# Reading a nanobody interface on a DUF465 protein

A lone phenylalanine sits on a helix of the target, a DUF465 domain-containing protein from Bradyrhizobium. Beside it, leucines and a valine form a hydrophobic strip bordered by charged and polar residues. The binder is a 123-residue nanobody. All structures and binding effects described here come from computation, with no measurement behind them.

Target sequence: MDLNLRGELEALMTEIKKRQRHIEDQAFLISVLERDGHNTLEQQAALKLERKQLTLQMERQTNLLQNARV

Starting nanobody: EVKLVESGGGLVQPGGSLRLSCAASGGLSSIYRMGWYRQTPGKQRDLVADINSGGTINYGDSVKGRFTISRDNTKNTVYLQMNSLKPEDTAVYYCARIDIRSPGGKLLVNLYWGQGTQVTVSS

In silico complex, binder last:
């Protein structure tokens, strides 16, 4: 694995971990807000977008790992 | 903007007691929920106890009757008194604060986490 590909994979892994933590935090936040009777539609929409971005990042990771196998 | 400083924790024998504190500072909202959530490796953070600005308290089922959350509004600090500690209470305990604002009627929400405090209950 060349140094540029390794750097890209490490950066992507860091971004994925940060997004996973952010998604967990947003889901936690929504549950607390709903328990206290607040409308969470905006927060739920933002969470849906974050989950979509995580899926795209995981697909990019898979593609980079496949290219590294050559 | 908001900072949470945790203190307390440590190693204690089963049946013992510990007291955690968490002080909030910065641009705090008057509408909030603040409390303690705990995590063991590989698991999600679970509710231990929290309290909202109106004084409504929630406890996790496994700690009811043994743990008490309280607050000092003059210091913006919450406290967790943990009595009758069990090995199953071993975890990292995180203070969290959720601030709620409604400028112009739009709900703005911020979540803040403390650094985490290890509690170990072992003979």
């Amino acid at each position: 694995m060349d140094l540029n590909l390794r750097g890209e994979l490490e950066a992507l892994m860091t971004e994925i971990k940060k997004r996973q933590r952010h998604i967990e935090d947003q889901a936690f936040l929504i549950s607390v807000l709903e328990r206290d009777g607040h409308n969470t539609l905006e927060q739920q929409a933002a969470l849906k977008l974050e989950r979509k971005q995580l899926t795209l990042q995981m697909e990019r990771q898979t593609n980079l790992l496949q290219n590294a196998r050559v | 903007e908001v900072k949470l400083v945790e203190s307390g924790g440590g190693l204690v024998q089963p049946g013992g007691s510990l007291r955690l504190s968490c002080a909030a500072s910065g641009g705090l909202s008057s509408i909030y929920r603040m409390g303690w959530y705990r995590q063991t490796p590989g698991k999600q953070r679970d509710l231990v106890a929290d309290i909202n600005s109106g004084g409504t308290i929630n406890y996790g089922d496994s700690v009811k009757g043994r743990f008490t959350i309280s607050r000092d509004n003059t210091k913006n600090t919450v406290y967790l008194q943990m009595n009758s500690l069990k090995p199953e209470d071993t975890a990292v305990y995180y203070c969290a604060r959720i601030d709620i604002r409604s400028p112009g009627g739009k709900l703005l929400v911020n979540l803040y986490w403390g650094q985490g405090t290890q509690v170990t209950v072992s003979s």

Numbering is sequential along each chain and follows no antibody scheme. Target residues are always identified as such, and all others belong to the nanobody. Each variant is made from the parent sequence, meaning the best design so far.

In the starting model, CDR3 lies along the strip, and framework residues Y37 and W113 rest against target F28. R33 and D50 form salt bridges with target D36 and R35, respectively.

## 1. I98→V

Does binding survive I98→V intact?

Prediction: Yes, and it improves. In CDR3, valine keeps isoleucine's contacts with target L29 and V32 while carrying one carbon fewer, and nearby A96 now touches target F28. The smaller side chain may let the surfaces settle closer together. This variant becomes the parent sequence.

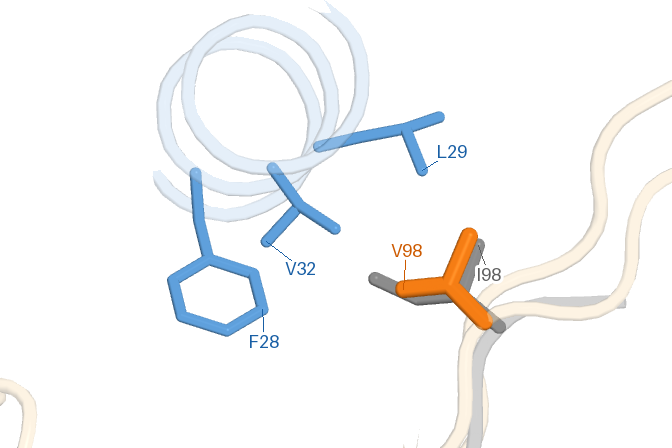
I98→V beside target F28, L29 and V32, with the old side chain gray, the new one orange and target residues blue. Throughout, dashed lines are the polar contacts of just the one model drawn; only those that persist from model to model count as bonds in the text.

## 2. D50→T and K106→I

What is the expected outcome of D50→T with K106→I, relative to the parent sequence?

Prediction: Binding is likely much impaired, and no reliable bound arrangement emerges. Threonine cannot replace the salt bridge from D50, in CDR2, to target R35. Since K106 in CDR3 has no steady target contact, the lost bridge is the likelier cause, though neither substitution is tested alone.

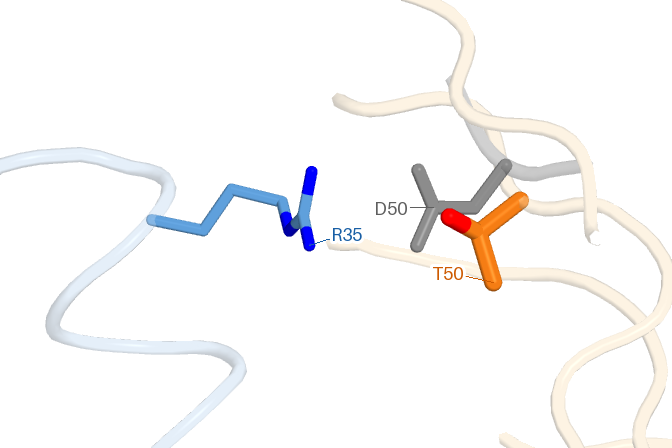
D50→T beside target R35.

## 3. A96→I

Does A96→I improve binding to the target?

Prediction: No, it makes binding worse. At the base of CDR3, isoleucine touches target F28 as alanine does, and Y37 gains a hydrogen bond to target R35. These contacts do not explain the decline, although the added bulk may fit poorly against the ring.

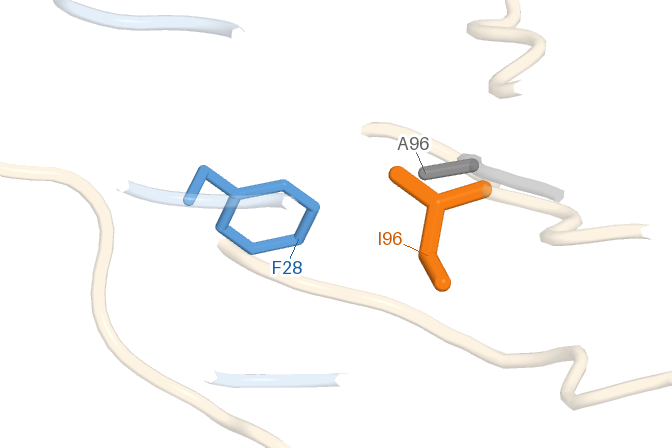
A96→I beside target F28.

## 4. R33→T and N58→Y

Does binding survive R33→T with N58→Y intact?

Prediction: Yes, it is about the same. In CDR1, threonine still touches target V32 and trades the salt bridge with target D36 for a hydrogen bond. It also removes a positive charge close to target R35. In CDR2, tyrosine lies against that arginine, which N58 only grazes. Gains and losses may cancel, and the parent sequence is retained.

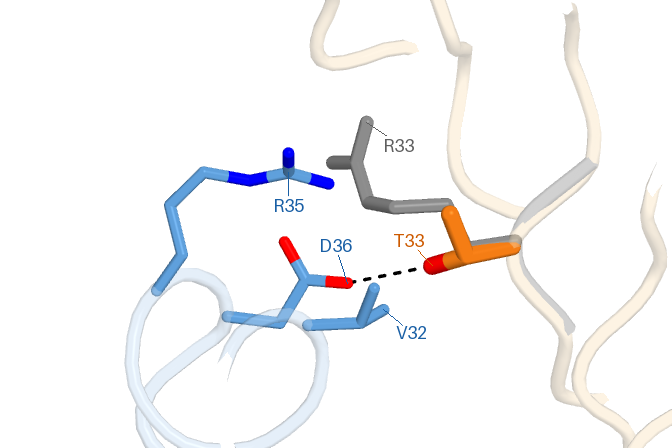
R33→T with target V32, R35 and D36.

## 5. N58→H and V98→T

How is N58→H with V98→T expected to compare with the parent sequence?

Prediction: Binding is likely far weaker, and the nanobody cannot be placed with confidence. Threonine resembles valine in shape but would bring a hydroxyl against hydrophobic target L29 and V32, where it could lose water without finding a partner. Histidine near target R35 may also contribute.

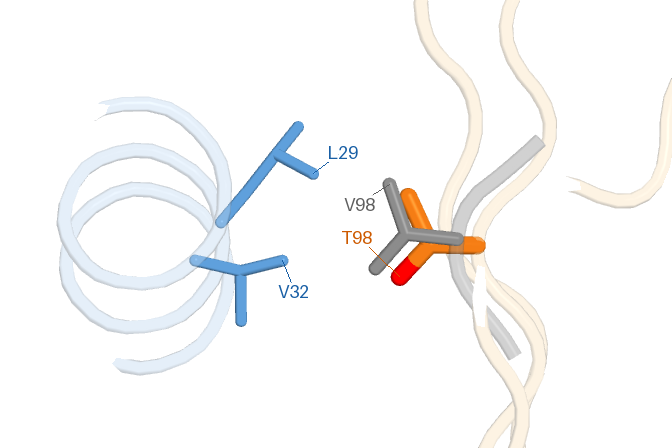
V98→T beside target L29 and V32.

## 6. L111→R

Does L111→R improve binding to the target?

Prediction: No, it makes binding far worse, leaving no dependable model of the complex. L111 in CDR3 rests against target D25 and F28. Arginine might seem a good partner for the aspartate, but the result suggests that this spot needs leucine's nonpolar shape more than an opposite charge.

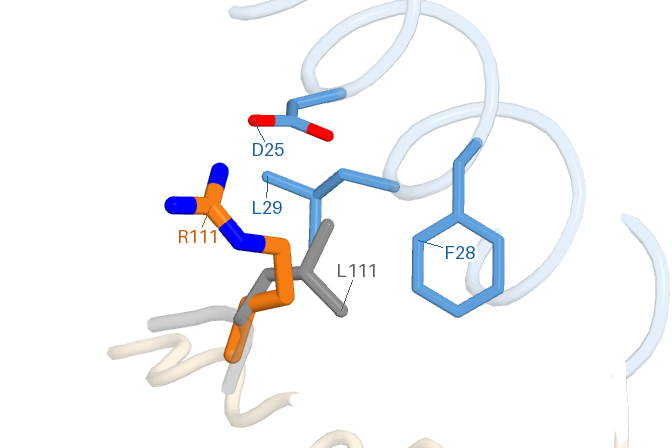
L111→R with target D25, F28 and L29.

## 7. R33→Q and L111→V

Does binding survive R33→Q with L111→V intact?

Prediction: No, it weakens greatly, and the bound position becomes uncertain. Glutamine lacks the charge for a salt bridge with target D36, while valine may be too short to cover target D25 and F28 as leucine does. Either loss, or both, could be responsible.

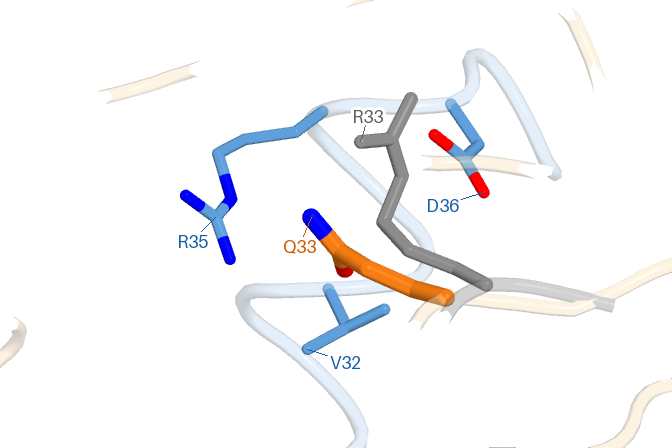
R33→Q with target V32, R35 and D36.

## 8. R33→A and N52→E

What outcome is expected for R33→A with N52→E, relative to the parent sequence?

Prediction: Binding is likely severely impaired, with no convincing complex. In the parent sequence, target D36 receives a salt bridge from R33 and a hydrogen bond from N52 in CDR2. This pair removes the positive partner and adds a negative neighbor, plausibly turning attraction into repulsion.

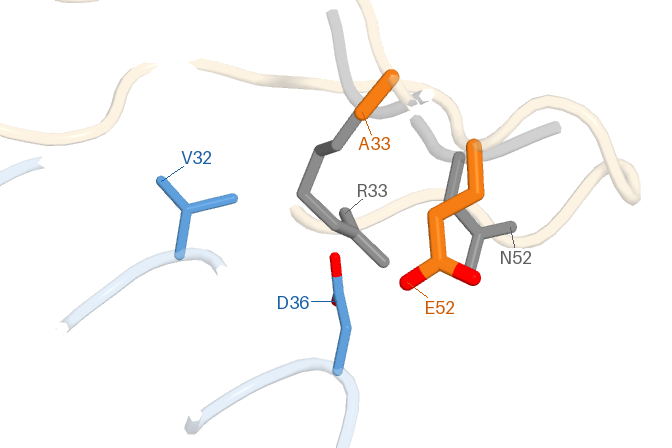
R33→A and N52→E near target V32 and D36.

## 9. A96→L

Does A96→L improve binding to the target?

Prediction: No, it makes binding much worse, and no trustworthy placement is found. Alanine already reaches target F28 with just a methyl group, so leucine probably crowds the interface. Isoleucine is the same size and costs less, suggesting that shape matters too.

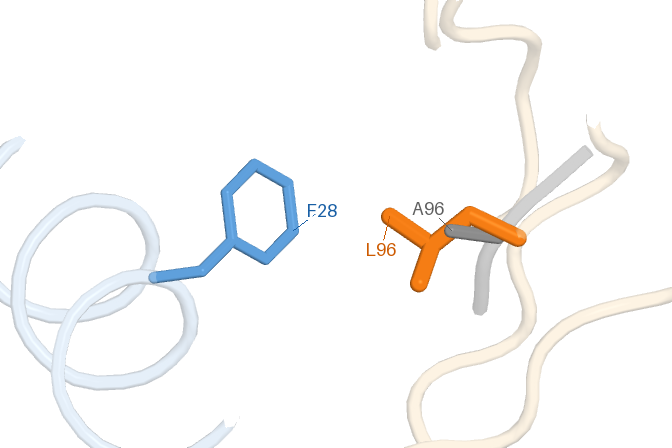
A96→L beside target F28.

## 10. R33→Y and A96→M

Does binding survive R33→Y with A96→M intact?

Prediction: No, it weakens. Tyrosine stays against target V32 and D36, with a hydrogen bond replacing the salt bridge, and methionine still meets target F28. However, V98 loses target V32 and I100 loses target H38. Bulk at position 96 may shift CDR3, consistent with the earlier substitutions there, although tyrosine could share the blame.

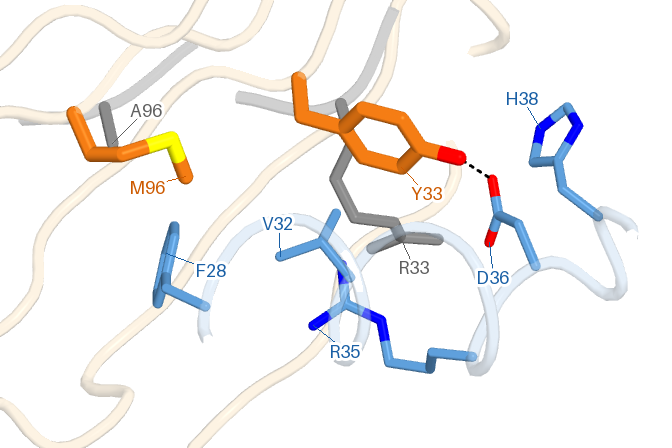
R33→Y and A96→M with target F28, V32, R35, D36 and H38.

## 11. L28→I and V98→I

How are L28→I and V98→I together expected to affect binding?

Prediction: It is likely impaired relative to the parent sequence. Nanobody position 28, in CDR1, has no steady target contact with either side chain. I98 still touches target L29 and V32, but A96 parts from target F28 and N52 loses its hydrogen bond to target D36. This agrees with the preference for valine in variant 1.

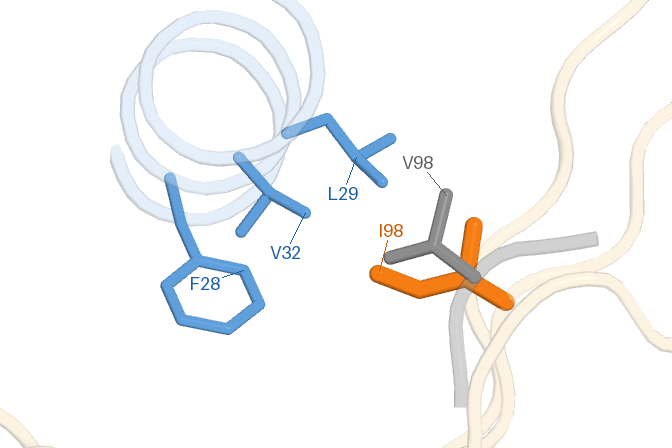
V98→I beside target F28, L29 and V32.

## 12. R33→S and N58→S

Does R33→S with N58→S improve binding to the target?

Prediction: No, it makes binding worse. S33 gives up the salt bridge and scarcely reaches target V32, while S58, like asparagine, only brushes target R35. S53 takes over from N52 in hydrogen bonding to target D36, I100 loses target L33, and L107 gains target H38. The new contacts apparently fail to make up for those lost.

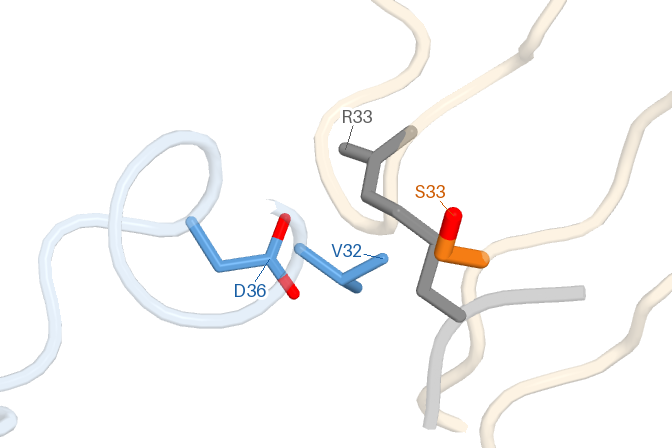
R33→S near target V32 and D36.

## 13. V109→D

Does binding survive V109→D intact?

Prediction: No, it weakens. This CDR3 position remains against target L29 and L33, and aspartate adds a hydrogen bond to target Q43. Holding a charged group against leucines probably costs more in lost hydration than the new bond repays.

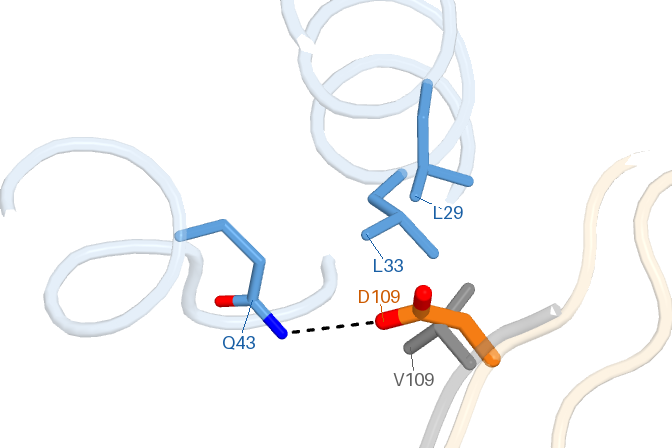
V109→D with target L29, L33 and Q43.

## 14. D99→N and V109→A

What is the expected outcome of D99→N with V109→A, relative to the parent sequence?

Prediction: Binding is likely improved. Alanine keeps the contacts with target L29 and L33, position 99 in CDR3 has no steady target contact before or after, and A96 loses target F28. The contacts offer no clear explanation, though less bulk or the removal of a negative charge may suit the loop. Both substitutions enter the parent sequence.

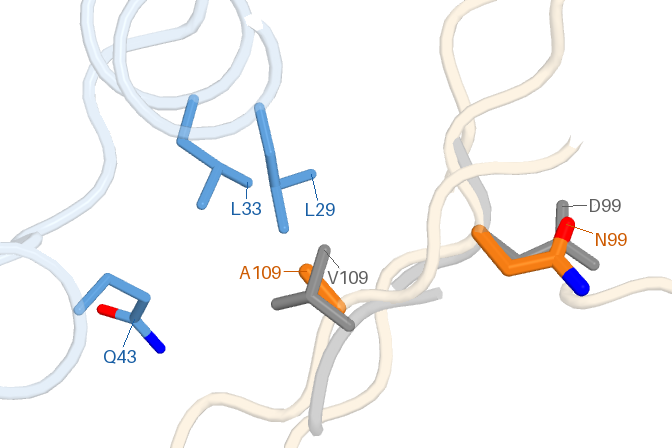
V109→A and D99→N with target L29, L33 and Q43.

## 15. R33→T and L111→F

Does R33→T with L111→F improve binding to the target?

Prediction: No, it makes binding worse. T33 again offers target D36 a hydrogen bond in place of a salt bridge, and N52 no longer presses against that aspartate. F111 keeps target F28 but exchanges target D25 for target L29. Framework R45 gains contact with target F28, and N58 with target R35. Because threonine is tolerated in variant 4, suspicion falls on phenylalanine, though the accompanying sequence differs.

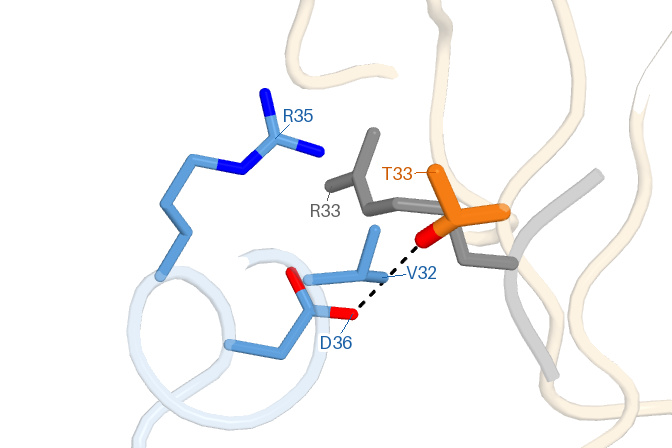
R33→T near target V32, R35 and D36.

## 16. N52→R and L107→I

Does binding survive N52→R with L107→I intact?

Prediction: No, it weakens. Where L107 in CDR3 only skims the surface, isoleucine settles against target L33 and H38 and makes a backbone hydrogen bond to target Q43. But R52 touches target D36 without asparagine's hydrogen bond, R33 fits less closely against that aspartate, and I100 loses target H38. These disturbances may outweigh the gains at position 107.

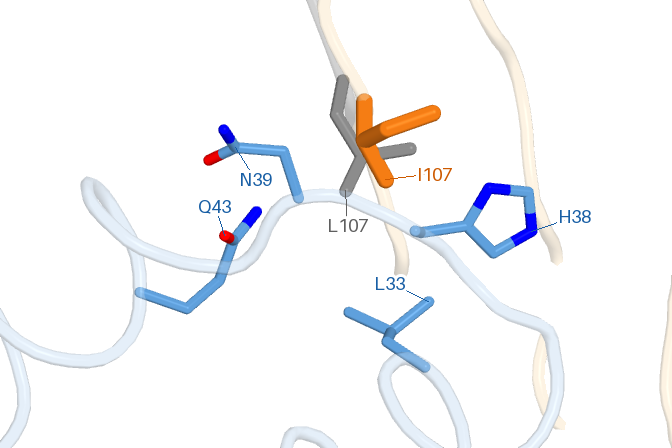
L107→I with target L33, H38, N39 and Q43.

## 17. N58→S and S102→Y

How is N58→S with S102→Y expected to compare with the parent sequence?

Prediction: Binding is likely improved. S58 now forms a hydrogen bond to target R35, which asparagine hardly reaches. In CDR3, S102 has no steady partner, whereas tyrosine lies against target loop residue H38 and hydrogen bonds to it. Either substitution could supply the gain, and serine's bond seems to depend on context, since variant 12 lacks it. Both are carried forward.

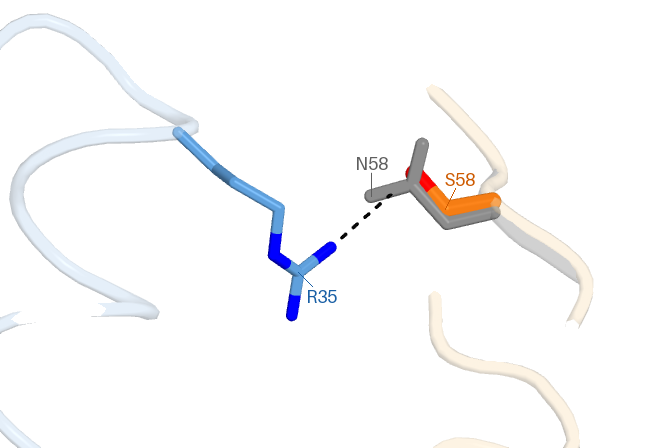
N58→S beside target R35.

## 18. V98→T and Y102→S

Does V98→T with Y102→S improve binding to the target?

Prediction: No, it makes binding worse. Threonine stays against target L29 and V32 but brings a polar group to that hydrophobic surface. Serine gives up both the ring contact and the hydrogen bond with target H38. Each is a plausible cost, and the parent sequence stands.

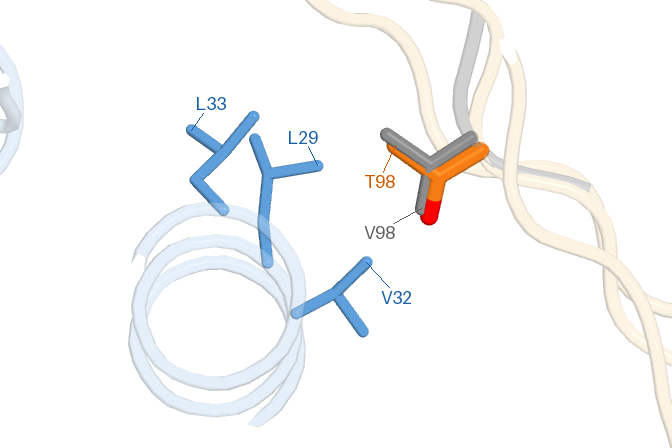
V98→T with target L29, V32 and L33.

## The best design

Variant 17 ranks highest, carrying N58→S, I98→V, D99→N, S102→Y and V109→A. It is predicted to bind far better than the starting nanobody, with moderate confidence in the modelled interface.

Final sequence: EVKLVESGGGLVQPGGSLRLSCAASGGLSSIYRMGWYRQTPGKQRDLVADINSGGTISYGDSVKGRFTISRDNTKNTVYLQMNSLKPEDTAVYYCARVNIRYPGGKLLANLYWGQGTQVTVSS

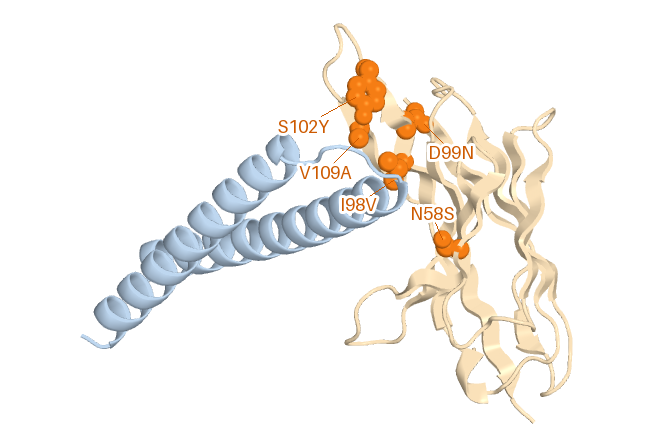
The whole final complex, with the target pale blue, the nanobody pale orange and side chains that differ from the start as orange spheres.

## What this target wants from a binder

Along the strip of target F28, L29, V32 and L33, the predictions favor nonpolar side chains of closely matched size: alanine at 96, valine at 98 and leucine at 111. Alanine also suits 109, though its benefit cannot be separated from that of N99. Y37 and W113 meet target F28, W113 hydrogen bonds to target D25, and I100 covers target L33 and H38, but no variant tests these positions.

At the polar border, the predictions favor complementary partners: acidic D50 for target R35, and basic R33 with hydrogen-bonding N52 for target D36. Threonine can stand in at 33, at least alongside Y58. Small polar S58 and aromatic Y102 are favored together, reaching target R35 and H38. All of this border evidence comes from paired substitutions.

The predictions argue against bulk at 96, aspartate at 109 and arginine at 111, and less directly against a hydroxyl at 98 or a charge at 52. They favor preserving the fit along the hydrophobic strip, even over gaining an extra hydrogen bond.